Biochemist: The site on the bacterial large ribosomal subunit protein bL21 mixes greasy side chains, charged groups and exposed strand backbone. How does a nanobody cover the grease while satisfying the polar groups beside it?

The target is: MFAVIKTGGKQYSVTAGDTITVMALEGAAGDKITFDEVLFVGAEGSAKIGAPLVAGASVTGEIAEQARSPKTLSFKKRRRQNSKRKRGHRQDLTIVRITGIEAGA

The starting nanobody is: EVQLVESGGGLVQPGGSLTLSCAASGSTDINYVDAWYRQAPGKKRELVAGIGSKGYPDYMDSVKGRFTISRDNAKNSVYLQMNSLRAEDTAVYYCTAMYVNRYEKEVDTYWGQGTLVTVSS

Co-folded model of the target and the binder:
């Protein structure tokens, strides 16, 4: 079973046991979280397509880490690094372990 | 970048049939889901039918038994066969497609421009 969720303005394909990196979420490592914006749920022999969301569907996860993007990922352009030499720019990110998918009705 | 082009809309009498087509081009990512949505004037956009990458369809209740969604992977196209059309099926029909980047698990959703279906008694 897999799902497509929307969080932080982006969409992700997930299964239970996956680890995803998303835009920062509130919480600490070990906190349980729920993604309510589920756009699609697929399983063997079935598919539920959102209108725009799949009614009653959710994805549960656990925060593994609150992190910042690596400097090389955020500013690994020669011109950008040169123009930003005073300091690096990083984005706050949350690493989430997916624990379950509720397919809804 | 994916481009979706709908065709097949038009004017039809109640009880009639139409086939909508949506052709996709421009992506090397994996097509995950195709769907048809519709929006009548003054109404919310609603899902009509969808089909996952393994060809398993889903339909809204009011169109079950009348509409059939299918996909031709060789032509990279999705179809909506609409039978027994009713006045309440009048709407602009939009195709959508979800594509997944297999390495980053990010999903992109694309929309067509829409094709008008009018069912007039």
């Amino acid at each position: 079973m897999f799902a497509v969720i929307k969080t932080g303005g982006k969409q992700y394909s997930v299964t239970a046991g996956d680890t995803i990196t998303v835009m920062a979420l509130e919480g600490a490592a070990g906190d349980k979280i729920t993604f309510d914006e589920v756009l699609f749920v697929g399983a063997e022999g079935s598919a539920k397509i959102g209108a725009p969301l799949v009614a009653g569907a959710s994805v549960t996860g656990e925060i593994a880490e609150q992190a910042r993007s690596p400097k090389t990922l955020s500013f690994k352009k020669r011109r950008r690094q040169n123009s930003k030499r005073k300091r690096g720019h990083r984005q706050d990110l949350t690493i989430v372990r997916i624990t379950g998918i509720e397919a809804g009705a | 970048e994916v481009q979706l082009v709908e065709s097949g809309g038009g004017l039809v009498q109640p009880g009639g049939s139409l086939t909508l087509s949506c052709a996709a081009s421009g992506s090397t990512d994996i097509n995950y889901v195709d769907a048809w949505y519709r929006q009548a004037p003054g109404k919310k956009r609603e899902l009509v039918a969808g089909i996952g990458s393994k060809g398993y369809p889903d339909y809204m209740d009011s169109v079950k038994g009348r509409f059939t969604i299918s996909r031709d992977n060789a032509k990279n196209s999705v179809y909506l066969q609409m039978n027994s059309l009713r006045a309440e099926d009048t709407a602009v029909y939009y195709c959508t497609a979800m594509y997944v980047n297999r390495y980053e698990k990010e999903v992109d959703t694309y929309w067509g421009q829409g094709t008008l279906v009018t069912v007039s008694s």

Structural biologist: A series of variants lets us compare answers. All the structures and verdicts are computed, not measured. Numbering runs sequentially along each chain, with no antibody scheme, and every mutation is in the binder.

Biochemist: Is K105->Y good or bad for binding?

Structural biologist: Bad, by prediction. K105 in CDR3 makes a backbone-to-backbone hydrogen bond with target S13 and a salt bridge with target D18. Tyrosine keeps the backbone groups but replaces a flexible, charged chain with a bulky ring. The variant has no reliable placement, so which difference matters is unclear.

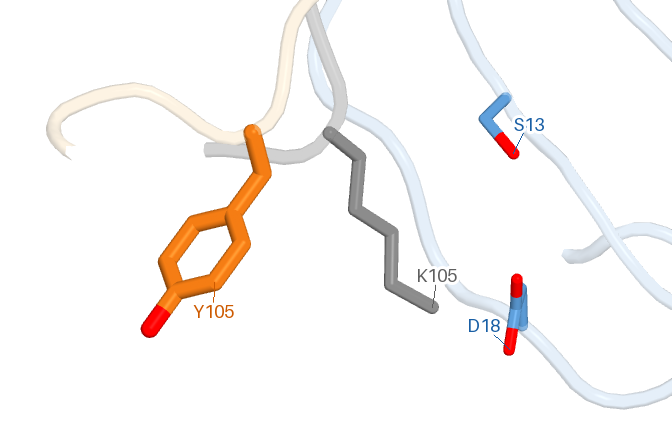
K105->Y is overlaid on the earlier pose, with the old side chain gray, the new one orange, and target S13 and D18 blue. The close-ups each come from a single predicted structure, whose polar contacts are dashed; the text counts only contacts that most of the models share.

Biochemist: What is your verdict on M98->V: a help, a hindrance, or neither?

Structural biologist: A predicted hindrance. M98 in CDR3 lies against the target's hydrophobic V4, L39 and F40. Valine is also greasy, but shorter and branched, so it probably cannot span that patch. No dependable binding arrangement emerges.

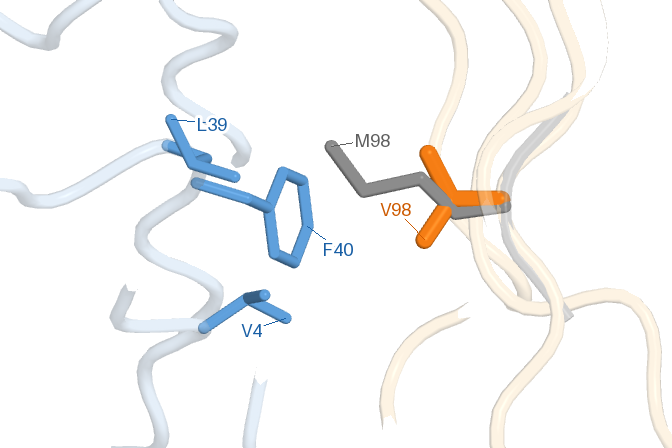
M98->V is overlaid on the earlier pose beside target V4, L39 and F40.

Biochemist: Can the T109->A variant out-bind the best design so far?

Structural biologist: No, it is predicted to fall short. T109 in CDR3 hydrogen-bonds to target Q11. Alanine has no hydroxyl to offer, which may be why the binder's position becomes uncertain.

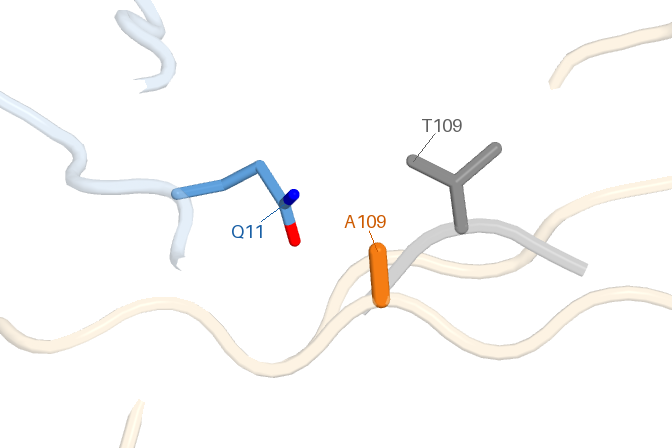
T109->A is shown with target Q11.

Biochemist: Good or bad for binding: Y32->I + K105->G?

Structural biologist: Bad, as modelled. Y32 in CDR1 rests on target F2, V4 and S13 and hydrogen-bonds to that serine, while K105 engages target S13 and D18. With both replaced, the complex is poorly defined, and this design alone cannot apportion the blame.

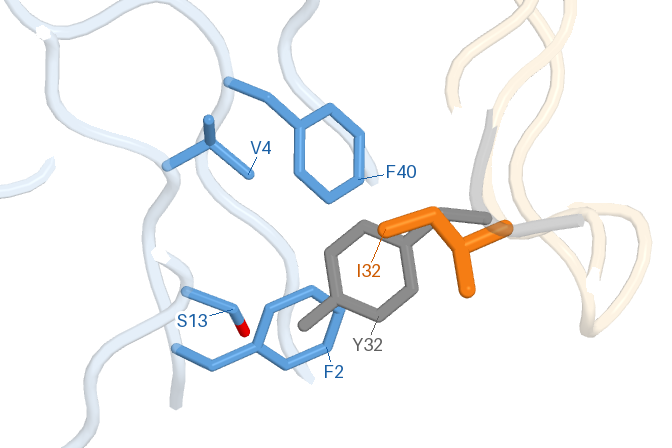
Y32->I is overlaid on the earlier pose near target F2, V4, S13 and F40.

Biochemist: Is E106->G a help, a hindrance, or neither?

Structural biologist: A hindrance, the prediction says. E106 in CDR3 forms a salt bridge with target K10 and leans on target Y12. Glycine removes the side chain responsible and may loosen the loop as well. The variant finds no convincing seat on the target.

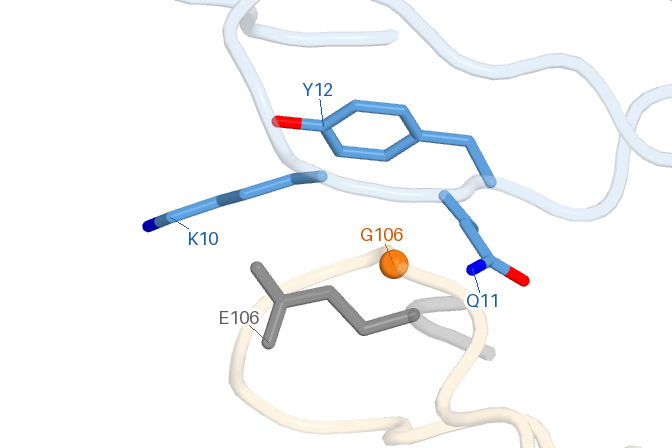
E106->G is overlaid on the earlier pose with target K10, Q11 and Y12.

Biochemist: Can V33->W beat the best design so far?

Structural biologist: No, its expected binding is weaker. V33 in CDR1 nestles against target F40 and I49. Tryptophan is plausibly too large for that space, though there is no trustworthy pose to confirm it. The starting design still stands.

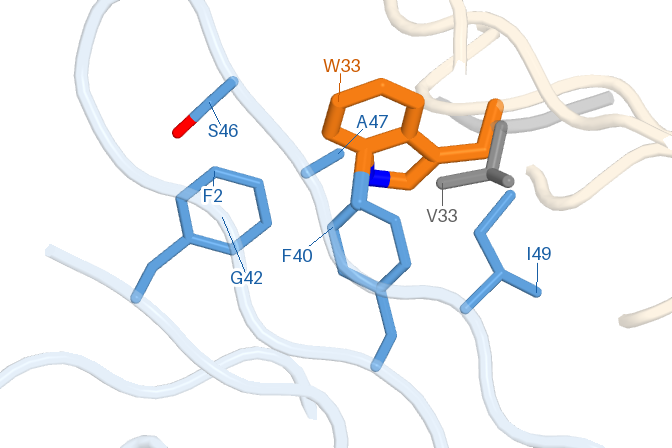
V33->W is shown among target residues including F2, F40 and I49.

Biochemist: Is Y32->I by itself good or bad?

Structural biologist: Good, with a large predicted gain, and it carries forward. Isoleucine only grazes target F2, V4 and S13 and gives up tyrosine's hydrogen bond. In CDR2, however, K54 gains a salt bridge with target E44, and D58 gains a hydrogen bond to the backbone of target I49. I infer that removing the ring lets CDR2 settle closer. This also points to K105->G as the liability in the earlier pair.

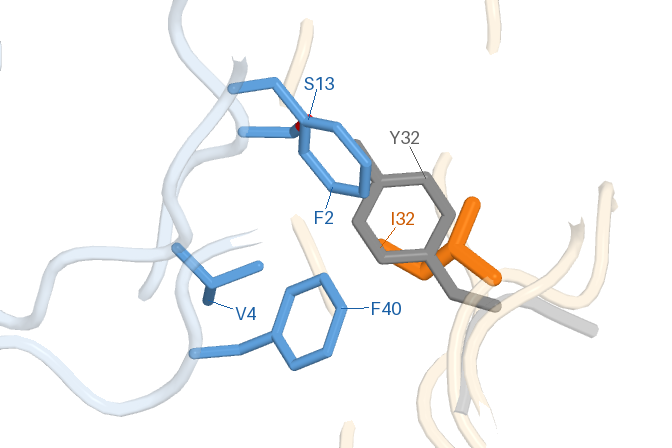
Y32->I is shown with target F2, V4, S13 and F40.

Biochemist: On that background, what is your verdict on G50->W + G52->V?

Structural biologist: A large hindrance, as computed. Both CDR2 glycines make only faint contact, G50 with target I49 and G52 with target F40 and A47. W50 now presses on target A47 and I49, while V52 and binder M98 meet target F40. But binder K54 loses its salt bridge, and binder L47 and Y56 lose their packing with target A51 and S46, respectively. The added bulk may wedge the surfaces apart, though neither mutation is isolated.

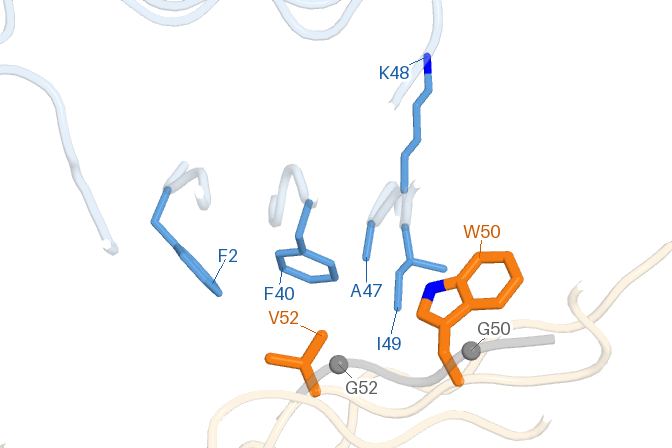
G50->W + G52->V is shown with target residues including F40, A47 and I49.

Biochemist: Can V107->S out-bind the best design so far?

Structural biologist: No, it falls far short in the prediction. V107 in CDR3 sits against target V4, Q11, Y12 and S13, pairing its backbone with that of target Q11. Small, polar serine probably cannot supply the packing that supports this pairing, and the binder is no longer placed with any certainty.

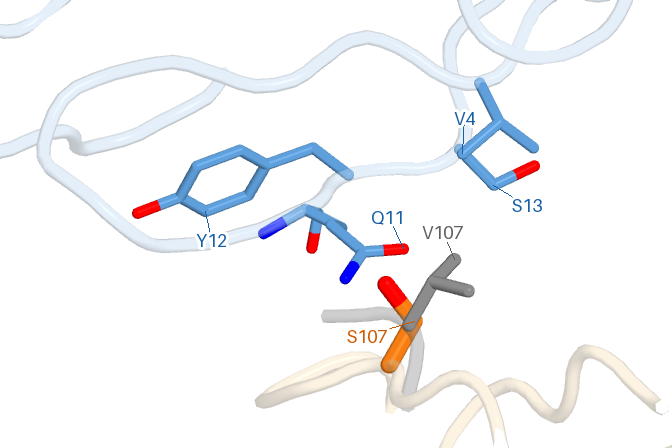
V107->S is overlaid on the earlier pose beside target V4, Q11, Y12 and S13.

Biochemist: Good or bad for binding: D58->I?

Structural biologist: Very bad, by prediction. D58 touches target A47 and hydrogen-bonds to the backbone of target I49. Isoleucine lies against target I49, but its side chain cannot accept a hydrogen bond. The binder shifts, and its framework L47 loses contact with target A51. The aspartate seems to help fix the alignment.

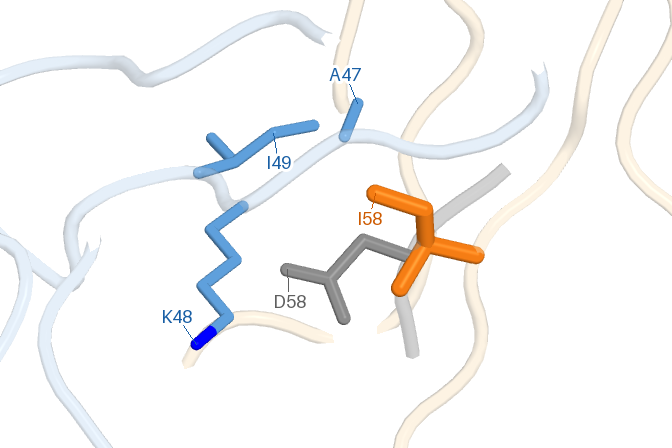
D58->I is shown with target A47, K48 and I49.

Biochemist: Would P57->S + K105->S help, hinder, or do neither?

Structural biologist: It is predicted to hinder greatly. The binder adopts a different pose. Position 57 in CDR2 goes from brushing target A47 to brushing target F2, and position 105 trades target S13 and D18 for a backbone hydrogen bond to target K6. Losing proline's rigidity, lysine's side chain, or both could be responsible.

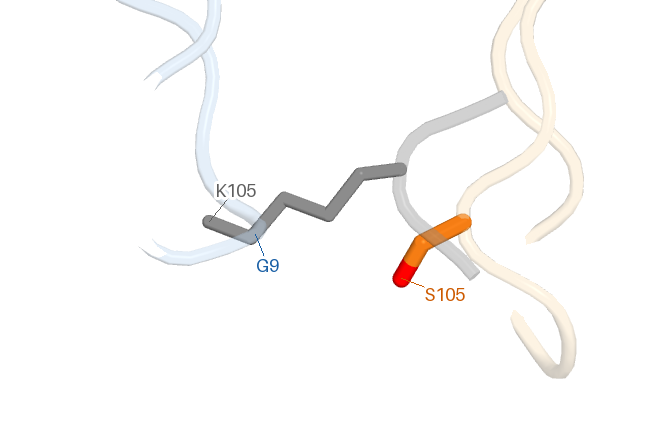
K105->S is shown near target G9, with the old binder overlaid on the new pose.

Biochemist: Can D58->L outdo the best design so far?

Structural biologist: No, its modelled binding is far weaker, with no settled arrangement. Leucine branches at the same point as aspartate, yet its side chain cannot bond to the backbone of target I49. Together with the isoleucine result, that suggests this position needs a polar acceptor.

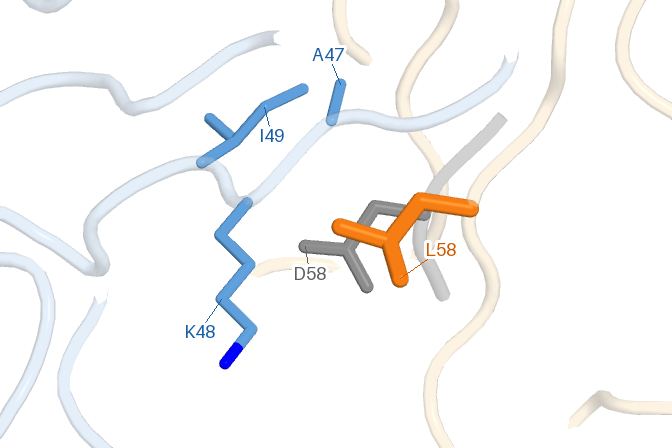
D58->L is shown with target A47, K48 and I49.

Biochemist: Is I32->F good or bad for binding?

Structural biologist: Bad, by a wide predicted margin. Phenylalanine makes fuller contact than isoleucine, lying on target F2, V4 and F40, and binder K105 gains packing with target D18. Yet binder Y56 loses its packing with target S46, and binder D58 loses its hold on target A47 and I49. As with tyrosine, a ring here appears to buy local contact at CDR2's expense.

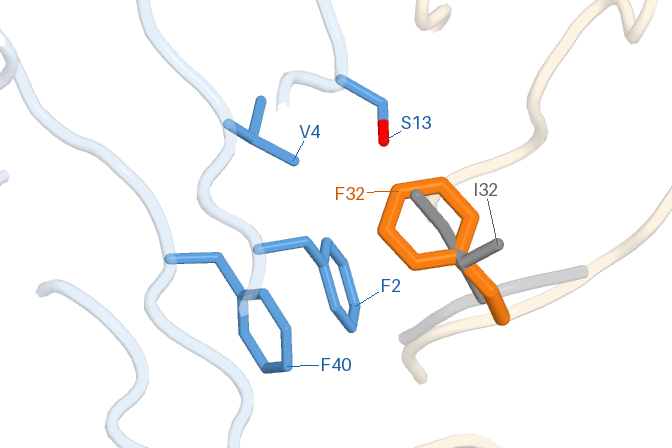
I32->F is shown with target F2, V4, S13 and F40.

Biochemist: And your verdict on G52->D: help, hindrance, or neither?

Structural biologist: A predicted help, so it joins I32 in the best design so far. Where glycine scarcely reaches target F40 and A47, aspartate rests against both, and binder Y56 gains contact with target E44. It may fill a small gap, although those nonpolar neighbors give no obvious reason to favor a charge.

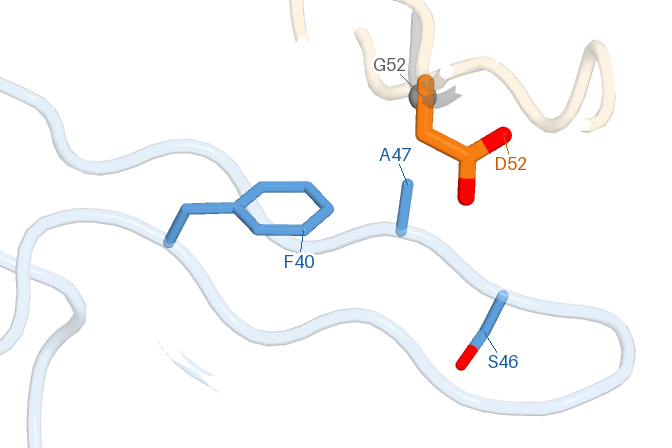
G52->D is shown with target F40, S46 and A47.

Biochemist: Can G50->I out-bind that design?

Structural biologist: No, it is expected to fall far short. G50 only skims target I49, and isoleucine there leaves the complex unresolved. Since the design containing W50 also fares badly, I suspect there is little room for a large side chain.

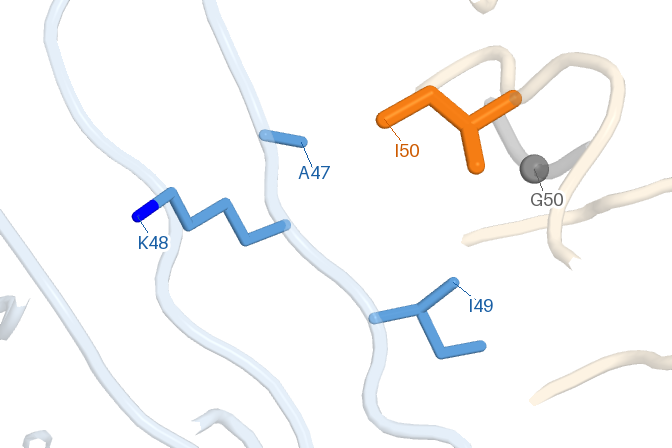
G50->I is shown with target A47, K48 and I49.

Biochemist: Good or bad for binding: S53->Y + E104->T?

Structural biologist: Good, as predicted, and both carry forward. Neither original residue touches the target consistently. Y53 in CDR2 now lies against target F2, and T104 in CDR3 lightly meets target Y12. Binder E106 picks up packing with that tyrosine, while binder K105 loses its salt bridge to target D18, so that bridge seems dispensable here. Covering target F2 is an appealing explanation, but neither mutation can take the credit alone.

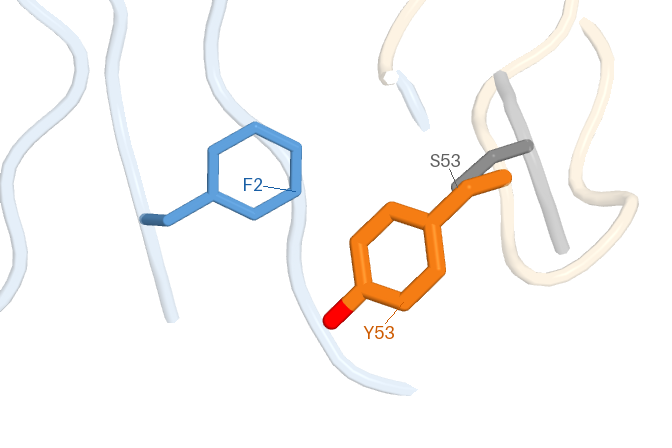
S53->Y is shown with target F2.

Biochemist: Is D52->N a help, a hindrance, or neither?

Structural biologist: A major hindrance in the prediction. Asparagine is nearly the same size and still contacts target F40 and A47, but binder Y56 loses its packing with target E44. Filling space therefore cannot be all that aspartate does. Its charge or hydrogen-bonding pattern may matter, but the contacts do not explain so large a drop.

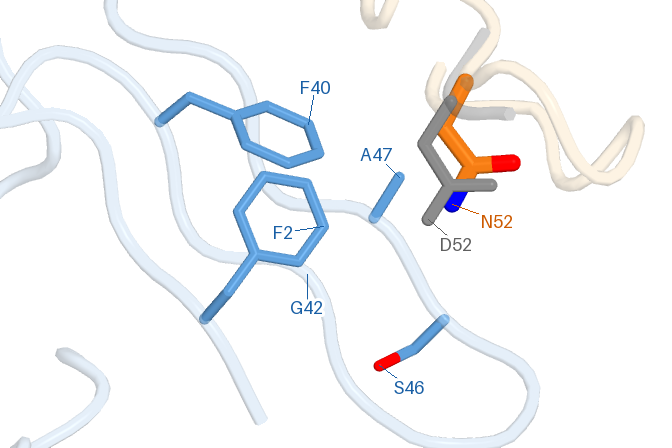
D52->N is shown with target residues including F40, S46 and A47.

Biochemist: Can Y53->F + E106->D out-bind the best design so far?

Structural biologist: No, it is computed to fall short. F53 retains the contact with target F2. The shorter D106 loses the salt bridge to target K10 and only brushes target Q11 and Y12. Lost reach is a plausible cause, though the missing hydroxyl at binder position 53 could contribute.

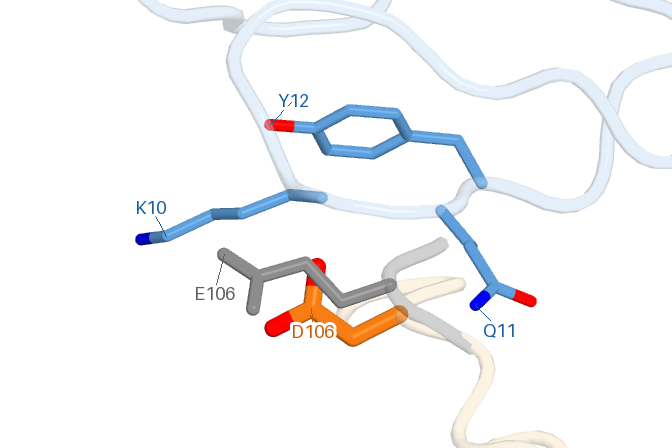
E106->D is shown with target K10, Q11 and Y12.

Biochemist: Which design ranks highest overall?

Structural biologist: The one carrying Y32->I + G52->D + S53->Y + E104->T. Its predicted binding is far better than the starting design's, and its interface is modelled with confidence.

Its sequence is: EVQLVESGGGLVQPGGSLTLSCAASGSTDINIVDAWYRQAPGKKRELVAGIDYKGYPDYMDSVKGRFTISRDNAKNSVYLQMNSLRAEDTAVYYCTAMYVNRYTKEVDTYWGQGTLVTVSS

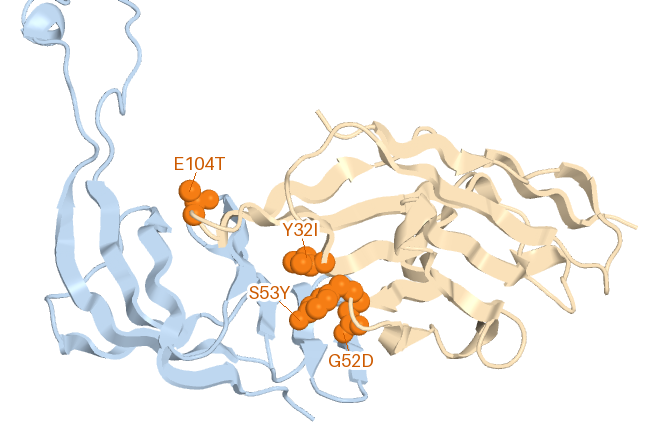
The whole complex shows the target in pale blue and the binder in pale orange, with side chains that differ from the start as orange spheres.

Biochemist: So what does this target want from a binder?

Structural biologist: The predictions favor a CDR3 that pairs with the target's strand, through the backbones of K105 and V107 against target S13 and Q11. Around that pairing, they favor nonpolar V107, an E106 long enough to reach target K10, and the hydroxyl of T109 for target Q11. Lysine remains the safest choice at binder position 105, even without its salt bridge.

The target's greasy surface calls for moderately sized nonpolar partners: binder M98 on target V4 and L39, binder V33 on target F40 and I49, and binder L47 on target I49 and A51. CDR2 supplies D58 for the backbone of target I49, K54 and Y56 for target E44, a ring at 53 for target F2, and aspartate in preference to asparagine at 52.

In the binder, the predictions disfavor aromatic rings at 32, bulk at 33 or 50, hydrophobic replacements at 58, and trimming the CDR3 side chains that reach the target. They favor extra contact at one position only when the rest of the interface stays well seated.